User: The target is a DNA alkylation repair enzyme from Capnocytophaga, or possibly one domain of it. The starting design is an 82-residue minibinder.

Target: MNIFLENEFTEIEKEFGFHKEIDWLSKIVYIDKKLEQYKKNVKVNIRAIYILHNILVEEEYPFEEQNKMSYFLQKWFLESNNRFQNDAVYLFFIGKILYISEWFFGIKDNTLAFKFQERAFEIEPKNILYEWGYALAKNERERVYILSKAILFKNKKILDWLKQYGFA

Starting binder: MSPKERARERMKEASEEFNRIMIRIAKDITKELKEKGYPLAEVYRKLEPVFKRSLENGVISQKDYEEFLELLYLLENPEELN

In silico complex, binder last:
């Protein structure tokens, strides 16, 4: 059985980029009320924060609603961080969101984003994606290149494309 | 600068860096296959009509076709991969 809130997330994501007047704030208020049931579900909390971050950055809304939605973003982050501060997948994904959107979170620089990338790597040092994220945060250009190539070869889209047309 | 403008600039910077990495990877793959004698540019050039037909038939998107053309250009012009 699907988690009800994840179905709502999927419907919201389908509306991204449609250039119609959508009442984003009402959707966020609804999600906020429902998050109480999923406080211990790390994937739901990451996805909620991602959706609100994307709305704030990419979608159109009345300017006066920006601060209200930013309040929910900060609330969801503070509450989830208390619970998931040692969860590597949380640290990695939220660290990436923080790097893009730190001003919506009320954060003045990207130091916290980089610490999240470091901590994700320290928790799971065998995870090539977290190693990549940490190398990127440290601006280690050659290491980022090597890891990007390795991640890309694990991504079957490029290999399948080459095989489909007879090159591998 | 607003929070929205700042976030969009950060997204643009990340996209540009990713593109530079992908171009470098394409150049290195092309060089390795050329050193092994595999004529990738010639084969990809011969596949272009197949990709174009696939676009016309709706099998691939316009974006998919443009990505193929970009890769073909890089394979034919390896100096651009600096």
């Amino acid at each position: 059985m699907n988690i009800f809130l994840e179905n709502e997330f999927t419907e919201i994501e389908k509306e991204f980029g449609f250039h119609k007047e959508i009442d984003w704030l009402s959707k966020i208020v609804y999600i906020d009320k429902k998050l109480e049931q999923y406080k211990k579900n790390v994937k739901v909390n990451i996805r909620a924060i991602y959706i609100l971050h994307n709305i704030l950055v990419e979608e159109e809304y009345p300017f006066e609603e920006q601060n209200k939605m930013s309040y929910f973003l900060q609330k969801w982050f503070l509450e989830s961080n208390n619970r998931f501060q040692n969860d590597a997948v949380y640290l990695f994904f939220i660290g990436k969101i923080l790097y893009i959107s730190e001003w919506f979170f009320g954060i003045k620089d990207n130091t916290l984003a980089f610490k999240f990338q470091e901590r994700a790597f320290e928790i799971e040092p065998k995870n090539i994606l977290y190693e990549w994220g940490y190398a990127l945060a440290k601006n280690e250009r050659e290491r980022v290149y090597i890891l990007s190539k390795a991640i890309l070869f694990k991504n079957k889209k490029i290999l399948d494309w080459l095989k489909q047309y007879g090159f591998a | 600068m607003s929070p929205k403008e700042r976030a969009r600039e950060r997204m643009k910077e990340a996209s540009e860096e990713f593109n530079r990495i992908m171009i470098r990877i394409a150049k290195d793959i092309t060089k390795e296959l050329k050193e092994k004698g595999y004529p990738l540019a010639e084969v990809y050039r011969k596949l272009e009509p197949v990709f174009k037909r696939s676009l016309e038939n709706g099998v691939i998107s316009q974006k998919d076709y443009e990505e193929f053309l970009e890769l073909l250009y890089l394979l034919e012009n390896p100096e651009e991969l600096n």

What is the site like?

Reply: It is mostly helical. The binder's first helix runs from a patch around target V57, E58, W103 and F104 to another around Y145, K149 and F153. All structures and binding outcomes here are computed, and none is confirmed by experiment.

User: What do P3M and K4L in the first helix do, together with L47R in the second?

Reply: They are predicted to destabilize the complex severely, leaving no reliable pose. P3 rests on target W103 and F104, K4 hydrogen-bonds to the target's E59 backbone, and L47 has no lasting contact. Leucine's side chain cannot supply K4's bond, though any of the three substitutions could be responsible.

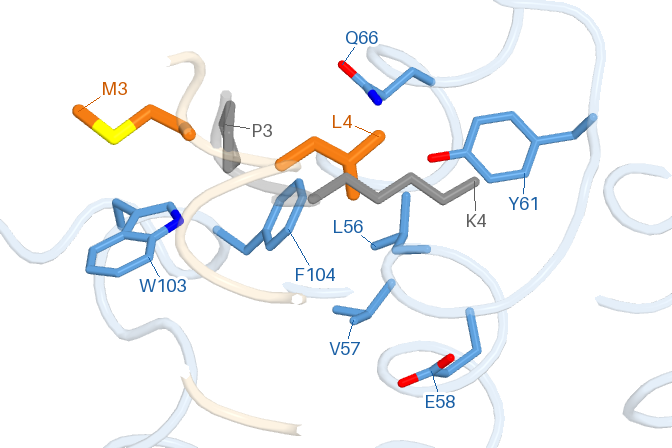
K4L and P3M near target V57, W103 and F104, with old side chains gray, new ones orange and target residues blue. Only one of the repeated predictions is pictured each time, with dashes for its possible hydrogen bonds; the text counts only contacts that most of the models share.

User: And P3F, I21L and I29N, all along the first helix?

Reply: Computed binding goes up, and this becomes the incumbent. F3 keeps proline's contacts and adds a backbone hydrogen bond to target W103. L21 settles against target Y145 and S148, which isoleucine only grazed. N29 trades packing on target F153 for hydrogen bonds to Y145 and K149, suitable partners for an amide. The pose also shifts, so credit cannot be divided.

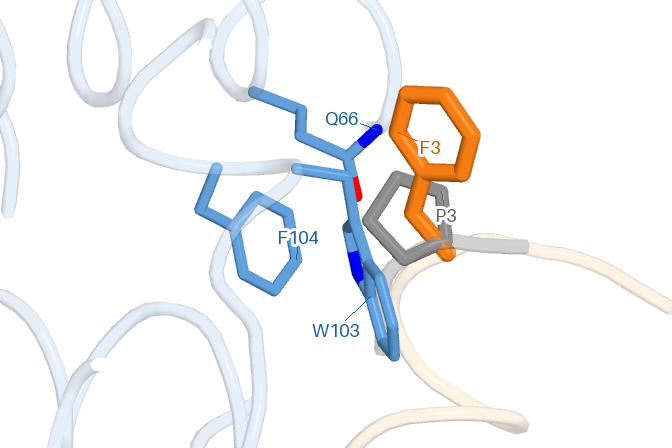
P3F beside target Q66, W103 and F104.

User: Building on that, what about F3R with R24L?

Reply: A large predicted loss, with no trustworthy placement for the binder. F3 lies against target W103 and F104, and R24, farther along the helix, against target Y145. Losing either the ring or arginine's long reach could matter.

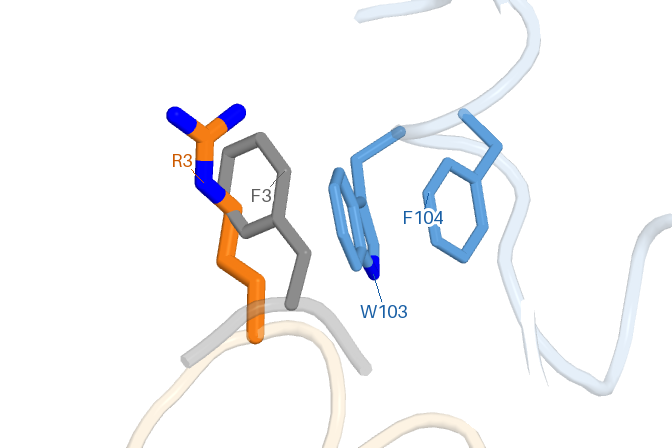
F3R next to target W103 and F104.

User: The next step combines E9K, N29I and Y38D. How does it fare?

Reply: By the model it is far less likely to bind, and its pose is unresolved. E9 has no stable partner on the target. However, isoleucine cannot make N29's hydrogen bonds, and aspartate puts a charge in the loop where Y38 touches hydrophobic target L152. Both are plausible costs.

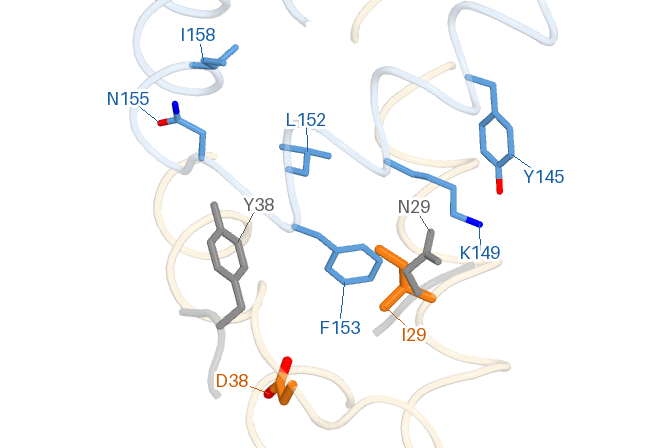
N29I and Y38D with target Y145, K149, L152 and F153.

User: What if M22Y and R24Y add rings to the first helix?

Reply: Computed binding falls sharply, and no dependable pose emerges. M22 has no regular target contact in the incumbent, while R24 leans on target Y145. Stiff rings may fit poorly in place of these flexible chains, but the contacts don't settle it.

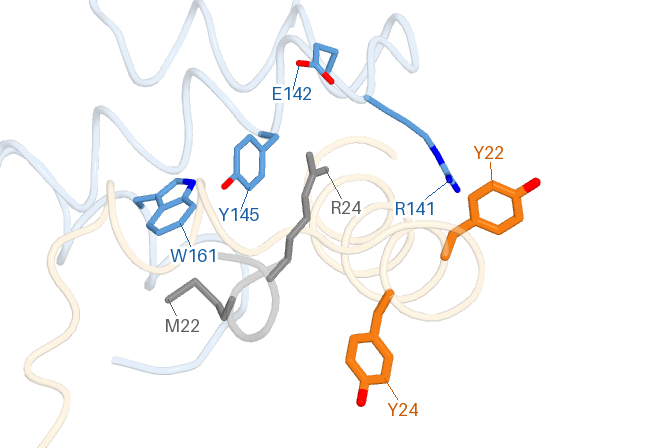
R24Y and M22Y laid onto the earlier design's pose, near target E142, Y145 and W161.

User: How about F3E with K4R?

Reply: Predicted binding is essentially unchanged, so the incumbent stays. E3 still touches target W103 but gives up F104 and the backbone bond. R4 hydrogen-bonds to the backbone of target V57 as well as E59, and reaches Y61 and F104. Its added contacts may offset those lost at position 3.

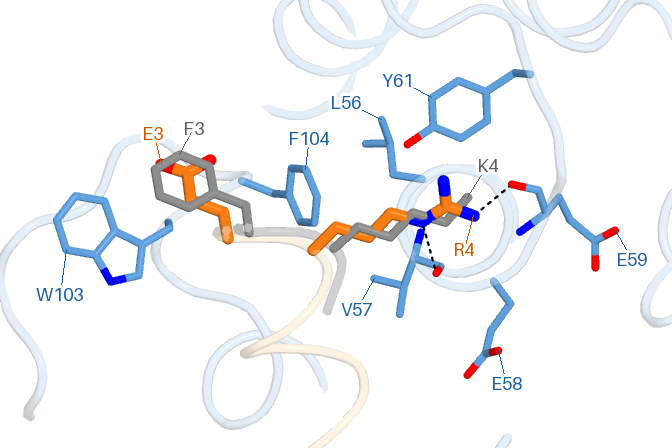
K4R and F3E among target V57, E59, Y61, W103 and F104.

User: What comes of R8Y and I25M, both in the first helix?

Reply: The pair is predicted to destabilize the complex. R8 packs against target V57 and forms a salt bridge with E58, whereas uncharged Y8 merely brushes V57. M25 keeps target S148 and reaches K149 and L152, but leaves Y145. Losing either the charge pair or the Y145 contact could explain it.

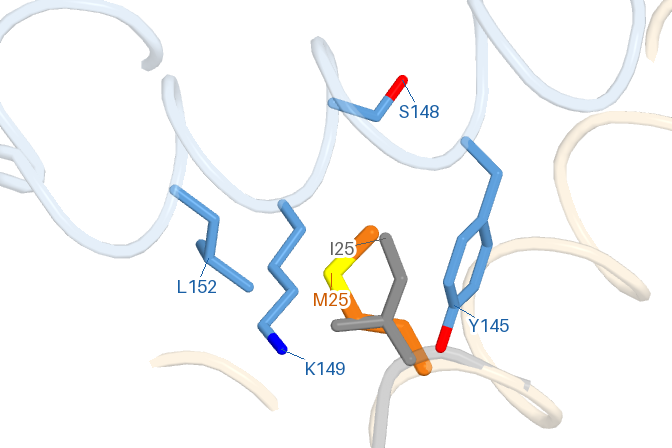
I25M beside target Y145, S148, K149 and L152.

User: And N29L with Y38W?

Reply: Computed binding drops steeply, without a credible pose. Leucine is close to asparagine in size but cannot hydrogen-bond to target Y145 and K149. Tryptophan also brings more bulk to the loop position that touches target L152.

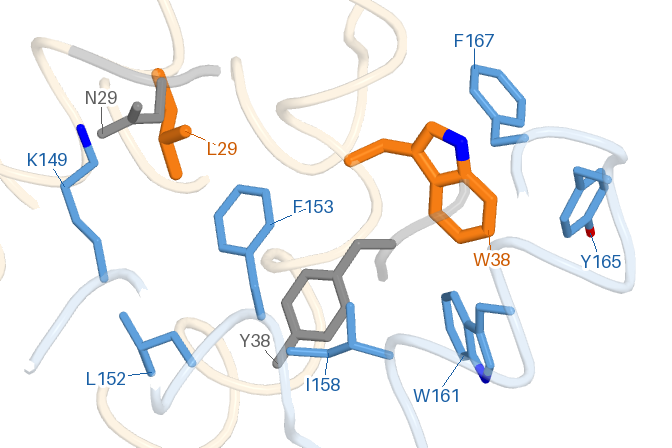
N29L and Y38W near target K149, L152 and F153.

User: What about R6Y and F18W in the first helix, plus L40S in the second?

Reply: This variant is much less likely to bind, by the model, and has no settled pose. R6 lies against target W103, possibly favoring a cation beside that ring. Neither F18 nor L40 consistently touches the target at this stage, so the contacts say little about their part.

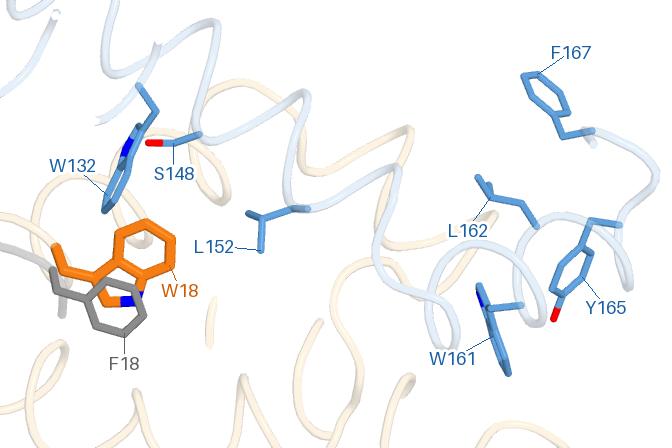
F18W with target W132, W161, L162 and Y165.

User: Suppose F18W is paired with N29D instead?

Reply: That is a heavy predicted loss, again with the pose uncertain. Aspartate might seem suited to target K149, but it lacks the hydrogen-bond donor of N29's amide. F18W also appears in the previous step, so its extra bulk is equally suspect.

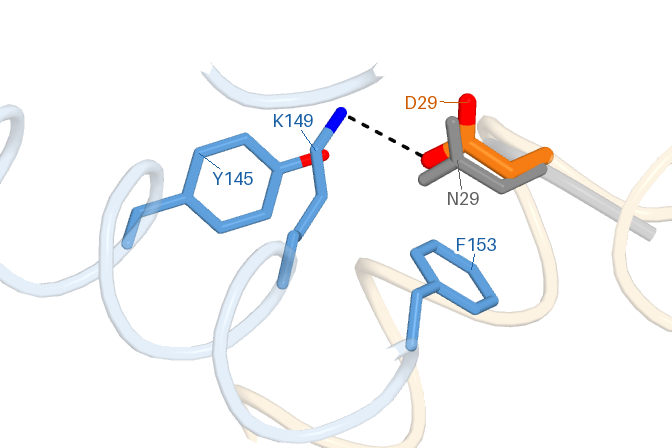
N29D near target Y145, K149 and F153.

User: What happens with M22G and I25L?

Reply: They are predicted to destabilize the complex greatly, and the binder finds no convincing position. Glycine tends to loosen a helix, which could matter even though M22 makes no persistent target contact. Leucine changes the branching where I25 fits against target Y145 and S148.

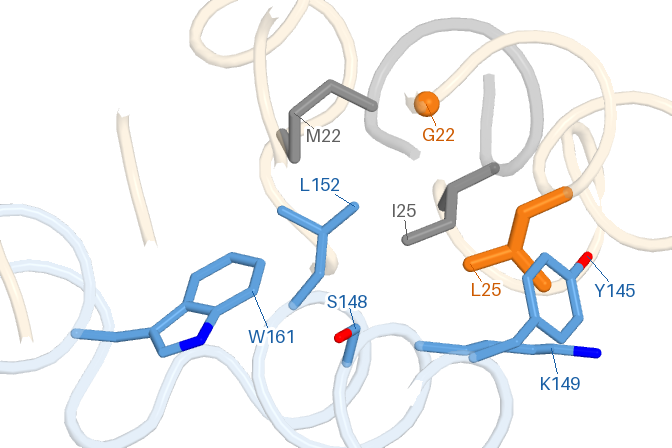
I25L and M22G laid onto the earlier design's pose, with target Y145, S148 and W161.

User: And F3G with D28I?

Reply: Computed binding goes far down, leaving the pose in doubt. Glycine removes the side chain covering target W103 and F104. Near the helix's other end, isoleucine cannot reproduce D28's hydrogen bond to target Y145. Both patches probably suffer.

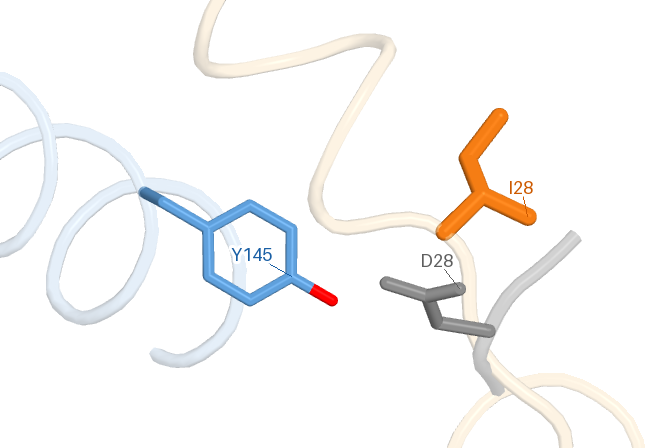
D28I laid onto the earlier design's pose, beside target Y145.

User: How does F3E do alongside A7S, one helical turn away?

Reply: It is a predicted gain, and both substitutions enter the incumbent. S7 retains alanine's packing on target V57, and its small hydroxyl adds hydrogen bonds to target S101 and W103. E3 preserves F3's contacts this time. Binder V43 and L47, in the second helix, also reach target I158 and L162. The serine's bonds are an appealing explanation, although A7S is never tested alone.

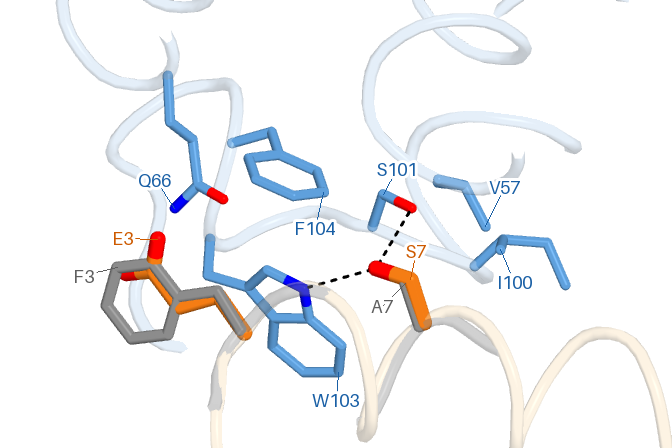
A7S and F3E among target V57, S101, W103 and F104.

User: Then what about reversing position 3 with E3F, and adding L75A in the third helix?

Reply: This is predicted to stabilize the complex substantially, making it the new incumbent. F3 has the same partners as E3, target W103 and F104, though a ring plausibly suits them better. Position 75 stays out of steady contact before and after. Elsewhere, binder V43 and Y44 gain target F153 and L47 gains target L152, while the I25 contact with L152 and the V43 contact with I158 lapse. L75A might let the helices resettle, but its share is unknown.

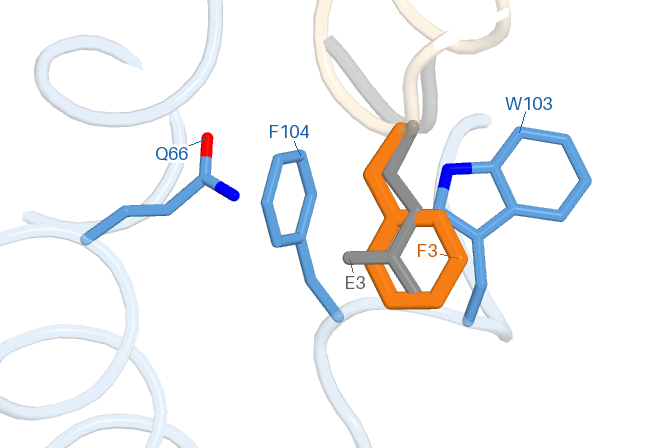
E3F beside target Q66, W103 and F104.

User: From there, what do N29Q, L40S and L47M do?

Reply: Computed binding declines sharply. The longer Q29 touches target F153 instead of hydrogen-bonding to Y145 and K149. In the second helix, S40 loses leucine's contact with F153, and M47 loses target L152 and L162. Binder F18, which in the incumbent lies against target W161, L162 and Y165, comes away too. The hydrophobic contact in this region appears to open up.

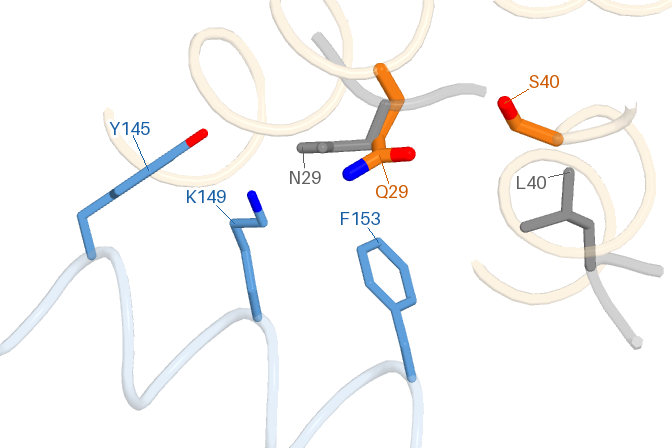
N29Q and L40S with target Y145, K149 and F153.

User: What about F3R with R6E?

Reply: Computed binding holds about level, and the incumbent remains. R3 keeps its packing and backbone bond with target W103 but loses F104, while E6 gives up R6's contact with W103. Binder K4, S7 and F18 pick up contacts that may compensate. Arginine is therefore tolerable at position 3 in this setting.

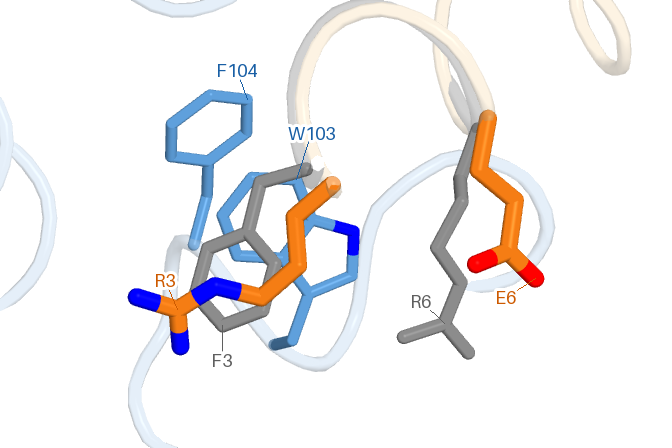
F3R and R6E near target W103 and F104.

User: And F3H with L21F?

Reply: The model makes this far less likely to bind. H3 keeps all of F3's contacts. F21 stays on target Y145 but exchanges S148 for V144, perhaps because the ring is too large for leucine's place. Such modest contact changes don't account for the size of the loss.

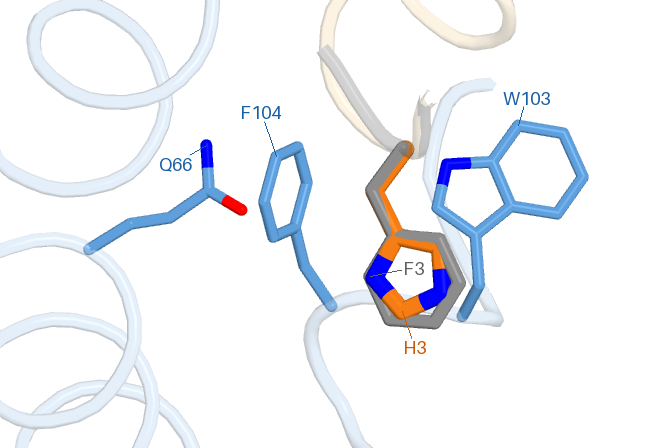
F3H beside target Q66, W103 and F104.

User: How do R8K and N29I fare together?

Reply: They bring a large predicted loss. K8 keeps the charge and touches target V57 and E58, but lacks R8's hydrogen bonds to their backbone. I29 loses the bonds to target Y145 and K149 and only skims F167. The pose shifts, with binder F18 and M22 leaving target W161, which suggests that the polar contacts help hold the helix in register.

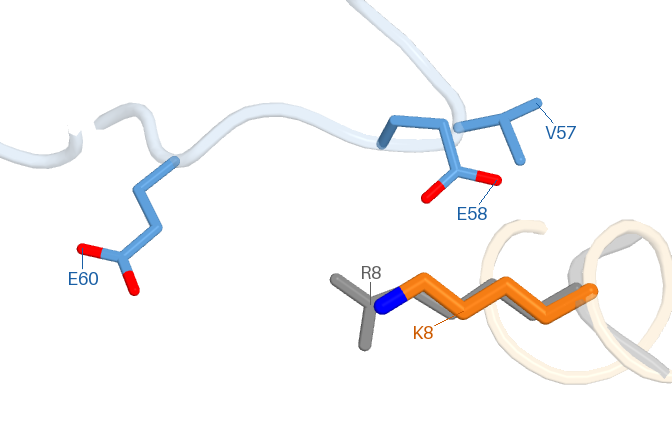
R8K near target V57, E58 and E60.

User: Which design is best overall?

Reply: The one produced by E3F with L75A. It carries P3F, A7S, I21L, I29N and L75A relative to the start. By the model it is far more likely to bind, and its interface is predicted with confidence.

Final binder: MSFKERSRERMKEASEEFNRLMIRIAKDNTKELKEKGYPLAEVYRKLEPVFKRSLENGVISQKDYEEFLELLYLAENPEELN

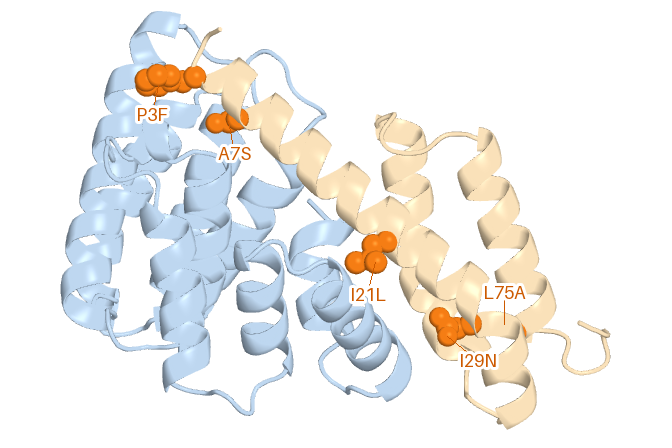
The final complex, with the target pale blue, the binder pale orange and side chains that differ from the start as orange spheres.

User: So what does this target want from a binder?

Reply: The predictions favor a long helix secured at both ends, although substitutions come in groups and single-position preferences remain inferences. At the near end, they favor phenylalanine at binder position 3 against target W103 and F104, with glutamate or arginine tolerated in some combinations. A small serine at 7 bonds to target S101 and W103. Lysine or arginine at 4 and arginines at 8 and 10 donate hydrogen bonds to the target backbone, while M11 covers target V57 and I100.

Farther along, they favor binder L21, R24 and I25 packed around target Y145, with D28 and N29 supplying hydrogen bonds. Binder F18 and M22 meet target W161, and the nonpolar surfaces of L40, V43, Y44 and L47 cover the patch around target L152 and F153.

The predictions argue against replacing N29, since every variant that does so shows a large computed loss. They also discourage replacing R8, placing larger rings at 18 or 21, putting glycine in the first helix, and swapping L40 for a small polar residue.